The starting design is an antibody Fv that sits across a largely helical face of a Pseudomonas acyl carrier protein and reaches the neighbouring loops.

Target: MNLAPNFPEDLAMQQLLQLLHEEIGLPEHKTLRLETAINLDLDCDGAEANQLMEALEQGFAVDLNDYDAYRYFQPPVFDVFLKNRAKGRGDKLPLTIGMLYLAIKAQRWDTQTLENL

Starting design: VH: EVQLQESGPSLVKPSQTLSLTCSVTGDSNTSKKLSWIRKFPGNKLEYMGYIHGERDTYYHPSLKSRISITRDTSKNQYYLQLNSVTTEDTATYYCARRPGEYWGQGTSVTVSS VL: DIVLTQSPATLSVTPGDSVSLSCRASQSINFFLHWYQQKSHESPRLLIKYRRILESGIPSRFSGSGSGTDFTLSINSVETEDFGMYFCQQSVQSPYTFGGGTKLEIK

The predicted pose of the binder on its target:
């Protein structure tokens, strides 16, 4: 895979890219950018994202109390039917590689900060 | 429910090509990671390789010169081809799929004259 | 290549005992360590991913710990269905490798 020149070269980014590669697959022939959205550009769905975010929390020790998956992914059909109607009625917001990296560095997901990069 | 089933010959002669098929049912979402793992006599496991979506592939370096992992999305089937086998390729071969961690039942292959 | 050394090779226990299985990596693998179980005549089953995340459907008596090079799979109060082979596997770099396994057997 090819990385845009502005990617951090530290261990955290290397491990994040390895985690992304393992959980959602990274395309060999696309240039990845910090603005690349895993949900919009890489076909990561809600089930794959749940596993990825669990690994982010446990492996990188990121506090996910402020993380709301429904901002980025459609809820399961069962949840939509019963109690957890989708919060977004339009397009989902991008969940970017840059957001994931900054959450790792901060050890915390802060939705307002991450969505205003 | 997702189900995986390996199929192929149970006996292959040395120097021949081993060809196995993994058939996937119960899932219309076909761009996931499918791996081949084998278990040797003596309970040693080897991660042989995978194909992930758009022919992103990984092969164990010791196998790279003789292994091929491919798929046919119209049939929801995945294929393992191992050329120039020896008796050391005698093993049980498994296919496994992520996410959700589904495994086939395994197929026993003996390489013998 | 990253070598994963599992110990002991065989562990004999009585149901109800609590046990720990060791996996040691030849170099740091951070948290990219996974545990599999394989019972006789069955396919491998993922128990724990990324050091300590329990896979869906795995009983809570299983847990994982460790970091870097030293990892432990713990089973609190072993049940009769727990006997079989246990393997660790690293996914930090190619070639992806398994440990040699620990056999958990009835005493």
């Amino acid at each position: 895979m090819n990385l845009a020149p502005n990617f951090p070269e530290d261990l955290a980014m290397q491990q994040l890219l390895q985690l992304l590669h393992e959980e959602i697959g990274l395309p060999e022939h696309k240039t990845l950018r910090l603005e690349t959205a895993i949900n919009l550009d890489l076909d990561c769905d809600g089930a794959e994202a749940n596993q990825l975010m669990e690994a982010l929390e446990q492996g990188f020790a990121v506090d996910l109390n402020d993380y709301d998956a429904y901002r980025y992914f459609q809820p399961p059909v069962f949840d939509v039917f019963l109690k957890n109607r989708a919060k977004g009625r339009g397009d989902k917001l991008p969940l970017t590689i840059g957001m994931l990296y900054l959450a790792i560095k901060a050890q915390r997901w802060d939705t307002q900060t991450l969505e205003n990069l | 429910e997702v189900q995986l089933q390996e199929s192929g010959p149970s006996l292959v002669k040395p120097s021949q090509t081993l060809s196995l098929t993994c058939s996937v049912t119960g899932d219309s979402n076909t761009s996931k990671k499918l791996s081949w793992i084998r278990k040797f006599p003596g309970n040693k496991l080897e991660y042989m390789g995978y194909i992930h979506g758009e022919r992103d592939t990984y092969y164990h370096p010791s196998l790279k010169s003789r292994i091929s992992i491919t798929r046919d999305t119209s049939k929801n089937q995945y294929y393992l081809q191992l050329n120039s086998v020896t008796t050391e390729d005698t093993a049980t071969y498994y296919c496994a799929r992520r996410p959700g961690e589904y495994w086939g039942q395994g197929t026993s292959v003996t390489v013998s004259s | 290549d990253i070598v994963l050394t599992q110990s002991p090779a065989t562990l004999s226990v009585t149901p109800g005992d609590s046990v720990s299985l060791s996996c040691r990596a030849s170099q740091s693998i951070n948290f990219f360590l996974h545990w599999y179980q394989q019972k006789s005549h069955e396919s491998p089953r993922l128990l724990i991913k990324y050091r300590r995340i329990l896979e869906s459907g795995i009983p809570s008596r299983f847990s994982g710990s460790g970091s870097g090079t030293d990892f432990t799979l713990s089973i609190n109060s072993v049940e009769t269905e727990d006997f079989g082979m246990y393997f660790c596997q690293q996914s930090v770099q190619s070639p992806y490798t398994f440990g040699g396994g620990t056999k958990l057997e009835i005493k």

The heavy chain (HC) and light chain (LC) are each numbered sequentially. Structures and binding outcomes alike come from computation, not measurement.

The target presents two acidic residues, E22 and E23, side by side on a helix. HC R98, in CDR-H3, forms salt bridges with both, while LC Y50, in CDR-L2, hydrogen-bonds to both and packs against target L19 and A55. LC F32 lies on target Q15, Q18 and L19, LC F31 covers target G59 and F60, and LC R52 hydrogen-bonds to target Q58. On the heavy-chain side, HC K32 pairs with target D45 and E48, and HC H52 rests on target I24 and G25. Each trial modifies the working design, the best so far, and is compared with it.

Trial 1 makes the replacements HC K33S/R98A and LC Y50W. Together they push predicted binding sharply downward, and the model finds no reliable pose. HC K33, in CDR-H1, only brushes target E22, but the other two residues engage both E22 and E23. Alanine cannot form a salt bridge and tryptophan lacks tyrosine's hydroxyl, so the acidic pair probably loses its main partners.

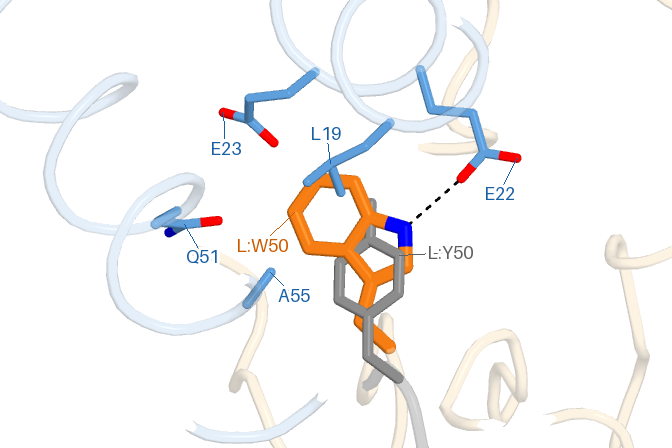
LC Y50W near target L19, E22, E23 and A55, with the old side chain gray, the new one orange and target residues blue. These views use one predicted model apiece and draw its polar contacts as dashes; the discussion ignores those that don't recur across predictions.

Trial 2 introduces HC P99F and LC F32Y/Y96I. Benchmarked against the working design, this variant ranks far lower for predicted binding, with no dependable placement. HC P99 in CDR-H3 and LC Y96 in CDR-L3 make only glancing contacts, whereas LC F32 packs on the target helix. Exchanging proline for a bulky ring could reshape the loop, but the three effects cannot be separated.

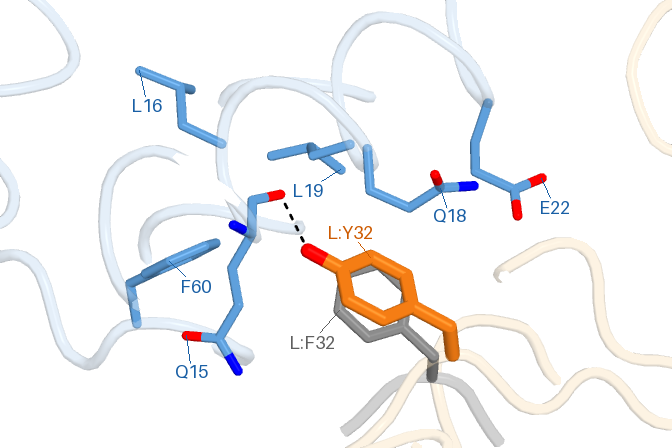
LC F32Y beside target Q15, Q18 and L19.

Trial 3 combines HC H52L with LC F32Y/R52N. The variant is a worse predicted binder than the working design. LC Y32 keeps the ring's packing and adds hydrogen bonds to the backbone of target Q15 and L19, and HC L52 shifts onto target G25 and L26. The short LC N52, however, hardly reaches target Q58. Losing arginine's hydrogen bonds there may outweigh the gains.

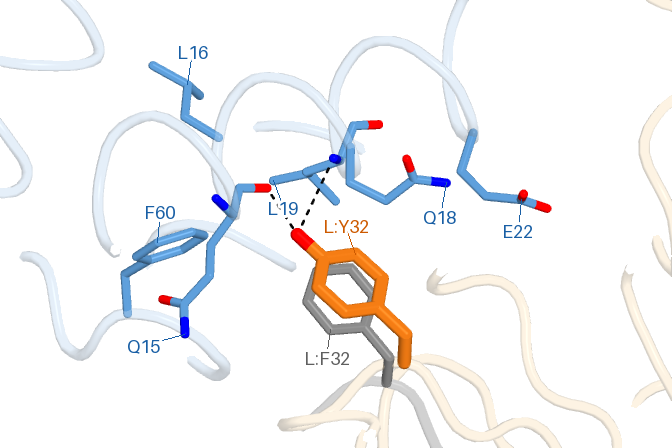
LC F32Y with target Q15, Q18, L19 and F60.

Trial 4 pairs HC K33E with LC V92R. For this variant, predicted binding deteriorates greatly and the pose becomes uncertain. Both original residues make little contact, HC K33 with target E22 and LC V92 with target Q18. Charge offers a plausible explanation: glutamate puts a negative group beside the target's acidic pair. The large arginine may also fit poorly in CDR-L3.

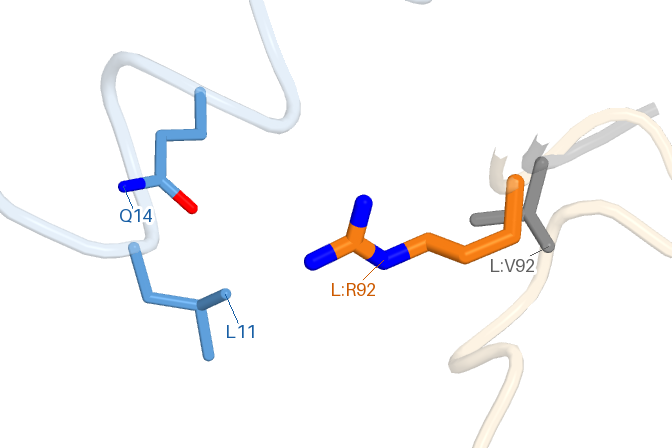
LC V92R near target L11 and Q14.

Trial 5 tests HC K33S with LC Y50S. With these replacements, the Fv is expected to bind much less tightly, and no convincing complex emerges. Serine retains a hydroxyl but has no ring to cover target L19 and A55, and probably lacks the reach to meet E22 and E23. A positive charge near target E22 disappears as well.

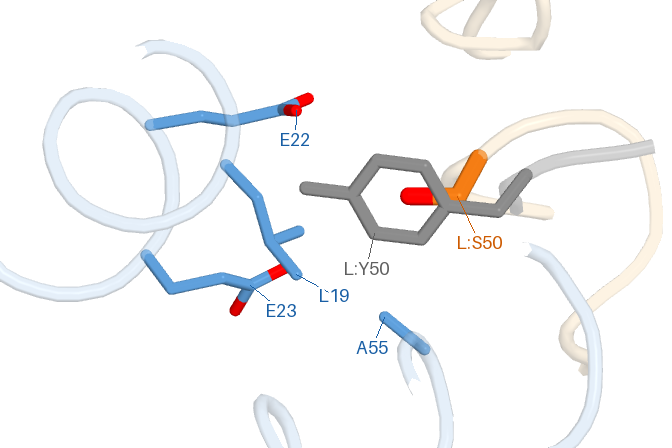
LC Y50S facing target L19, E22, E23 and A55.

Trial 6 turns to LC F32E/R52L. The prediction is much looser binding, without a settled orientation. Glutamate replaces a ring that lies on nonpolar target L19 and brings more negative charge to an acidic surface. Leucine, meanwhile, has no side-chain donor to maintain the hydrogen bonds to target Q58. Either could be costly.

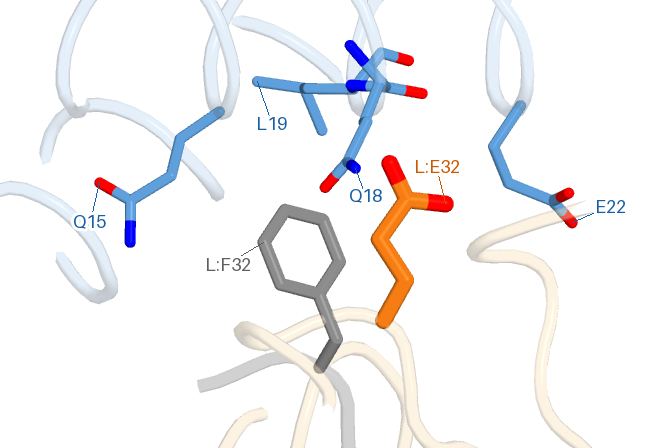
LC F32E near target Q15, Q18, L19 and E22.

Trial 7 alters CDR-L2 with LC Y50V/R52Y. The pair drives predicted binding far downward and leaves the placement in doubt. Valine is hydrophobic, but it is much smaller than tyrosine and cannot hydrogen-bond to target E22 or E23 through its side chain. The rigid ring at LC 52 may not reproduce arginine's hold on target Q58.

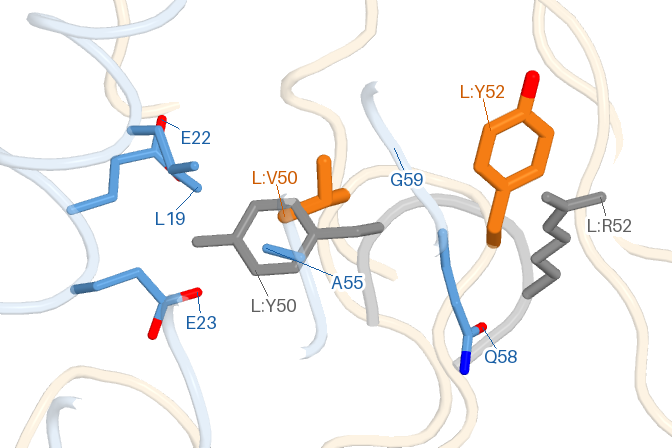
LC Y50V/R52Y with target L19, E22, E23, A55 and Q58.

Trial 8 brings together HC R98L and LC F32Y/I53L. Against the working design, the variant ranks far lower in modelled binding and lacks a trustworthy pose. LC F32Y was compatible with a pose in trial 3, and LC I53L is a conservative change at a residue lying on target E54, A55 and Q58. Suspicion therefore falls on HC R98L, which removes the salt bridges to target E22 and E23.

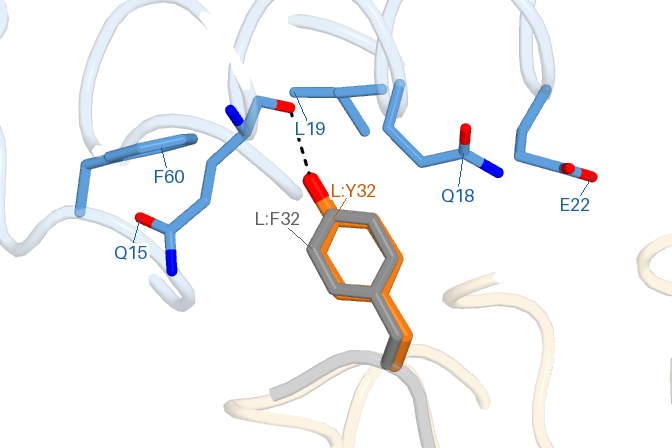
LC F32Y alongside target Q15, Q18, L19 and E22.

Trial 9 applies HC H52N/R98Q and LC Y50E. This is a far worse predicted binder, which the model cannot place reliably. Glutamine is polar but lacks arginine's charge, and glutamate puts an acid where tyrosine bonded to target E22 and E23. Lost attraction and added repulsion probably compound each other, obscuring any effect of removing the HC H52 ring from target I24 and G25.

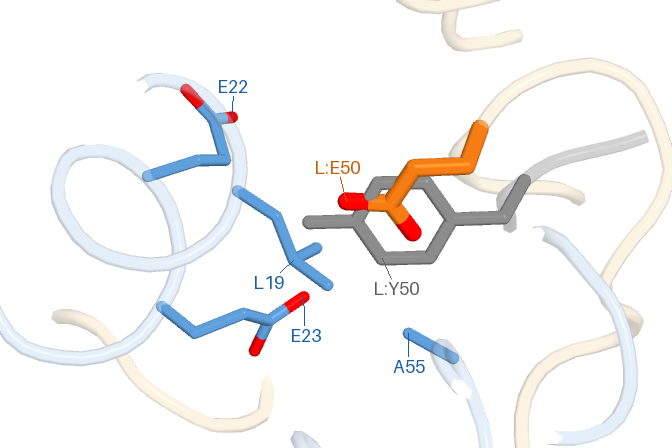
LC Y50E opposite target E22 and E23.

Trial 10 joins HC K33R to LC S91T. For this variant, predicted binding improves. Where lysine only grazed target E22, HC R33 packs against it, forms a salt bridge and hydrogen-bonds to the backbone of target H21 and E22. Arginine's broad guanidinium group is well suited to serving several acceptors at once. In CDR-L3, LC T91 keeps its backbone hydrogen bond to target Q18 and trades the one to E22 for packing. HC R98 also gains a bond to that glutamate's backbone. Both replacements enter the working design.

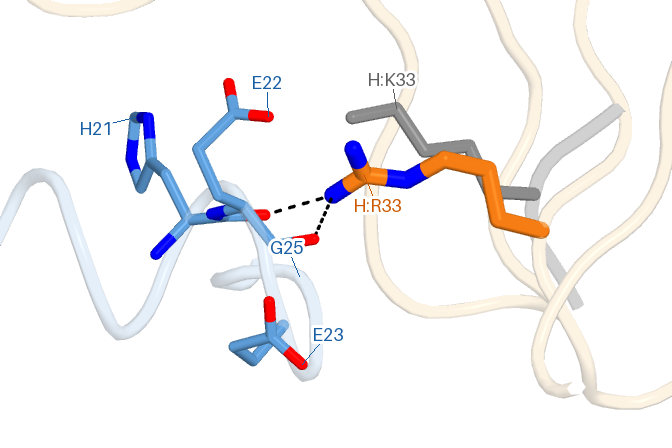
HC K33R with target H21, E22, E23 and G25.

Trial 11 examines HC T57L and LC F31H/F32Y. With these, the Fv is expected to bind far less tightly, and its position is unresolved. HC T57, in CDR-H2, scarcely meets target E28. The more polar histidine may be a poor substitute for LC F31 against target G59 and F60, though it is not tested alone.

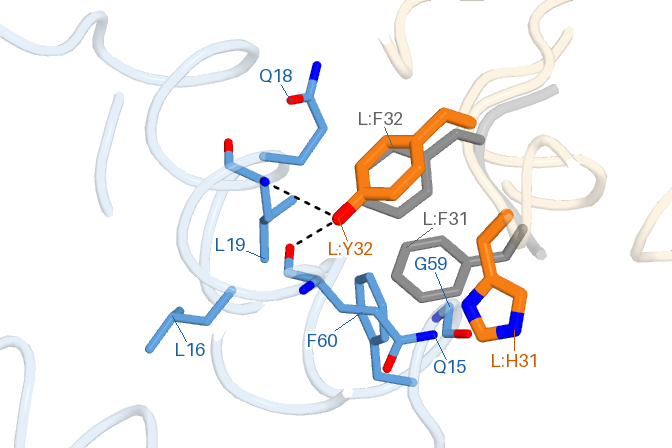
LC F31H/F32Y near target Q15, L19, G59 and F60.

Trial 12 couples HC R33Q with LC Y96N. The variant is predicted to bind more loosely. HC Q33 loses arginine's salt bridge and backbone hydrogen bonds. LC Y96, which in the working design now hydrogen-bonds to target Q18 and E22, gives way to an asparagine that makes neither bond. Both new residues merely brush target E22, suggesting that small or neutral amides serve this site poorly.

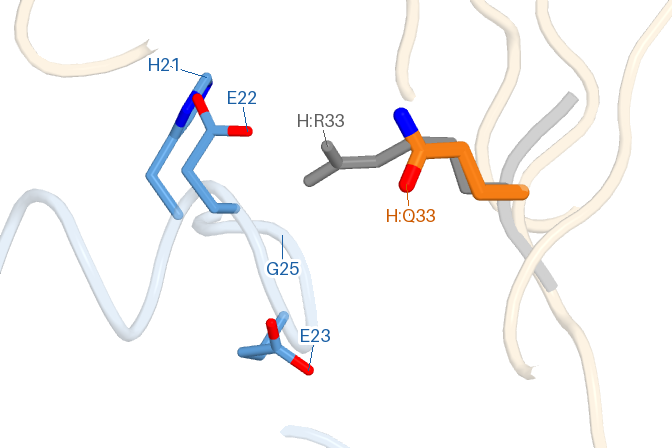
HC R33Q beside target H21 and E22.

Trial 13 substitutes LC Y50R/Y96F. These replacements send predicted binding steeply downward, with no credible pose. Arginine might seem a natural partner for target E23, but it may not copy the flat packing of LC Y50 on target L19 and A55. Phenylalanine keeps the ring at LC 96 while deleting the hydroxyl available to target Q18 and E22.

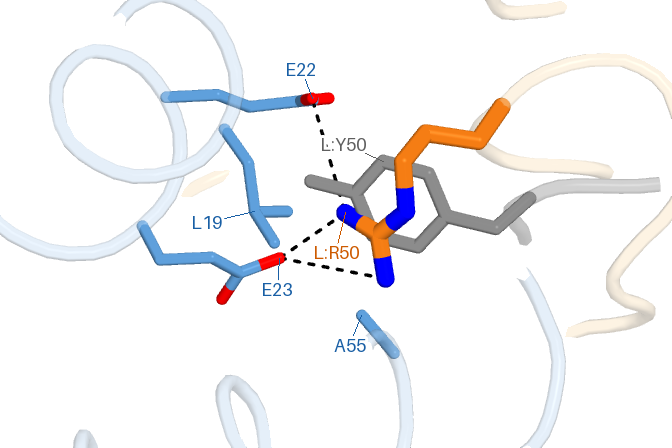
LC Y50R near target L19, E22, E23 and A55.

Trial 14 uses HC R33N with LC R52L. Compared with the working design, it ranks far lower for predicted binding and yields no firm placement. Asparagine is short and uncharged, so it cannot preserve the salt bridge to target E22, and leucine cannot keep the hydrogen bond to target Q58. Two separate polar attachments are probably lost together.

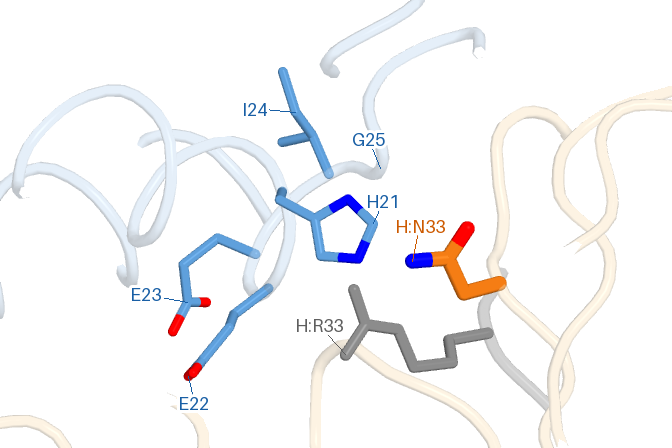
HC R33N with target H21, E22 and E23.

Trial 15 introduces HC K32R and LC E55Q. The variant is a better predicted binder than the working design. HC R32, in CDR-H1, retains the salt bridge to target E48 and adds a hydrogen bond to the backbone of target D43. LC Q55 only grazes target Q51, but removing a negative charge may help near this acidic surface, and LC K49 gains a salt bridge to target E23. HC D56 also picks up the backbone of target E28. Both replacements are carried forward, their individual shares unknown.

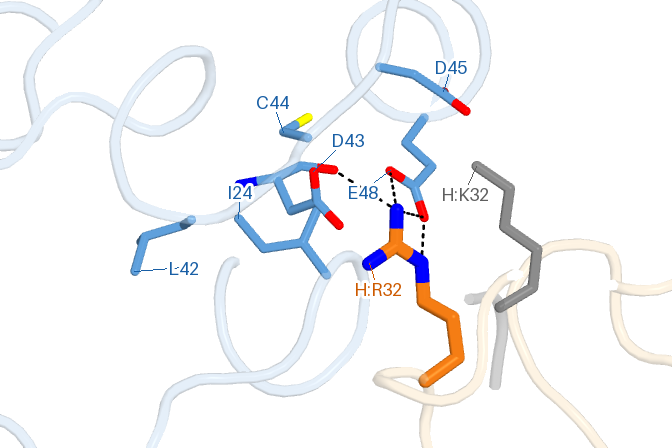
HC K32R among target I24, D43, D45 and E48.

Trial 16 makes HC G53Q/P99L and LC R52K. For this variant, predicted binding deteriorates. LC K52 keeps a hydrogen bond to target Q58 and adds packing, while HC L99 gives up proline's packing on target E48. HC Q53 makes no lasting contact, but HC D56 in the same loop loses its bond to target E28. Replacing a flexible glycine may have disturbed CDR-H2.

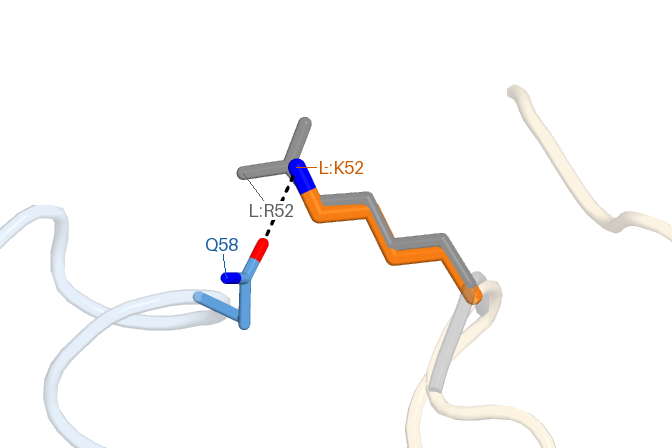
LC R52K beside target Q58.

Trial 17 tries HC R98K with LC Y96W. With this pair, the Fv is expected to bind much less tightly. HC K98 forms salt bridges to target E22 and E23 but loses arginine's backbone hydrogen bond. LC W96 packs on target H21 and E22 without tyrosine's hydrogen bonds. Meanwhile HC R32 and R33 lose their salt bridges to target E48 and E22, respectively. Preserving charge and aromatic character seems insufficient when the surrounding network shifts.

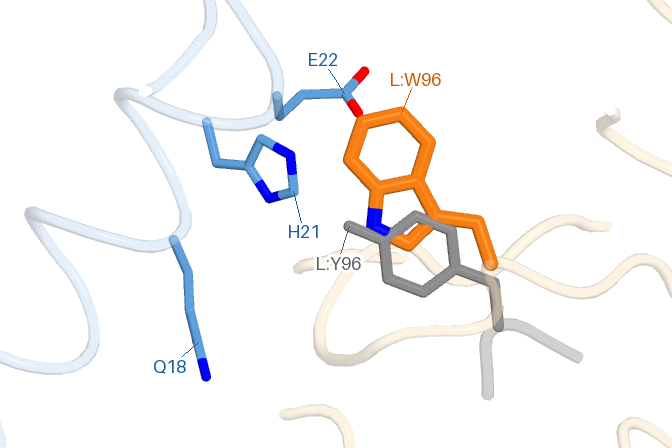
LC Y96W against target Q18, H21 and E22.

Trial 18 combines HC P99L with LC N30G/R52K. The variant is predicted to bind more tightly, and it becomes the working design. LC K52 again bonds to and packs on target Q58, and HC L99 again leaves target E48. This time HC R98 gains a salt bridge to E48, and HC H52 hydrogen-bonds to the backbone of target I24. LC G30, in CDR-L1, gives up asparagine's bond and packing with target Q15, so its own contacts do not explain the gain. The contrast with trial 16 could reflect keeping HC G53, introducing LC G30, or both.

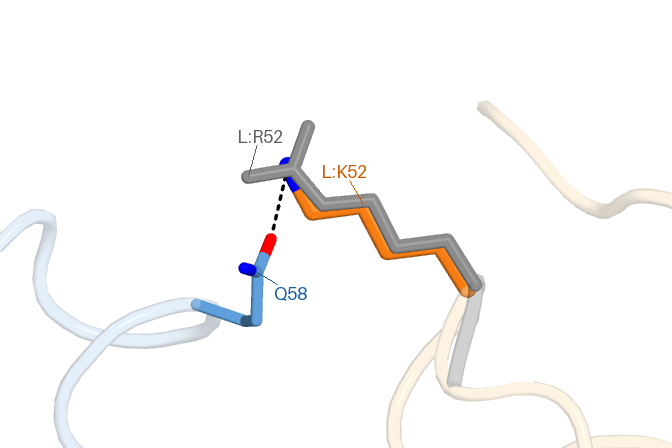
LC R52K with target Q58.

This last design is the best overall, with a confidently modelled interface and far better predicted binding than the start. It carries HC K32R/K33R/P99L and LC N30G/R52K/E55Q/S91T.

Final design: VH: EVQLQESGPSLVKPSQTLSLTCSVTGDSNTSRRLSWIRKFPGNKLEYMGYIHGERDTYYHPSLKSRISITRDTSKNQYYLQLNSVTTEDTATYYCARRLGEYWGQGTSVTVSS VL: DIVLTQSPATLSVTPGDSVSLSCRASQSIGFFLHWYQQKSHESPRLLIKYRKILQSGIPSRFSGSGSGTDFTLSINSVETEDFGMYFCQQTVQSPYTFGGGTKLEIK

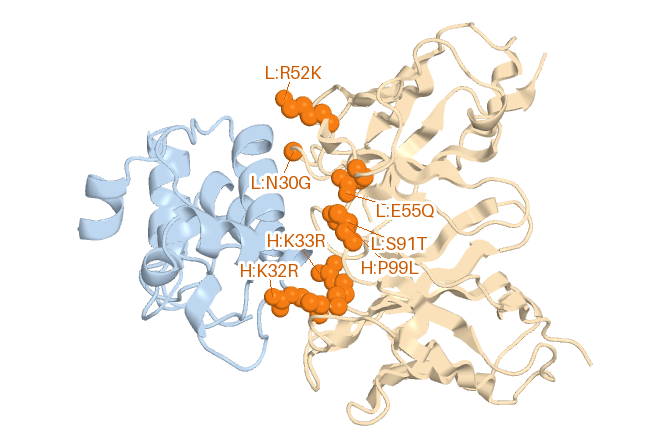
The whole final complex, with the target pale blue, the binder pale orange and side chains that differ from the start shown as orange spheres.

The predictions favor a binder that surrounds target E22, E23 and E48 with positive charge and hydrogen-bond donors. Arginine is preferred at HC 32, 33 and 98, where it can engage both carboxylates and backbone. Tyrosines at LC 50 and 96 combine packing with hydrogen bonds to target E23 and E22, respectively. Phenylalanines at LC 31 and 32 cover target F60 and L19, and a long donor, lysine or arginine, at LC 52 reaches target Q58.

The predictions disfavor acids facing the glutamate pair, neutral side chains at HC 33 or 98, and short or nonpolar ones at LC 52. Every variant lacking LC Y50, LC Y96 or HC R98 fares worse, even with chemically similar substitutes. Because the replacements always come in groups, these preferences remain inferences from recurring patterns.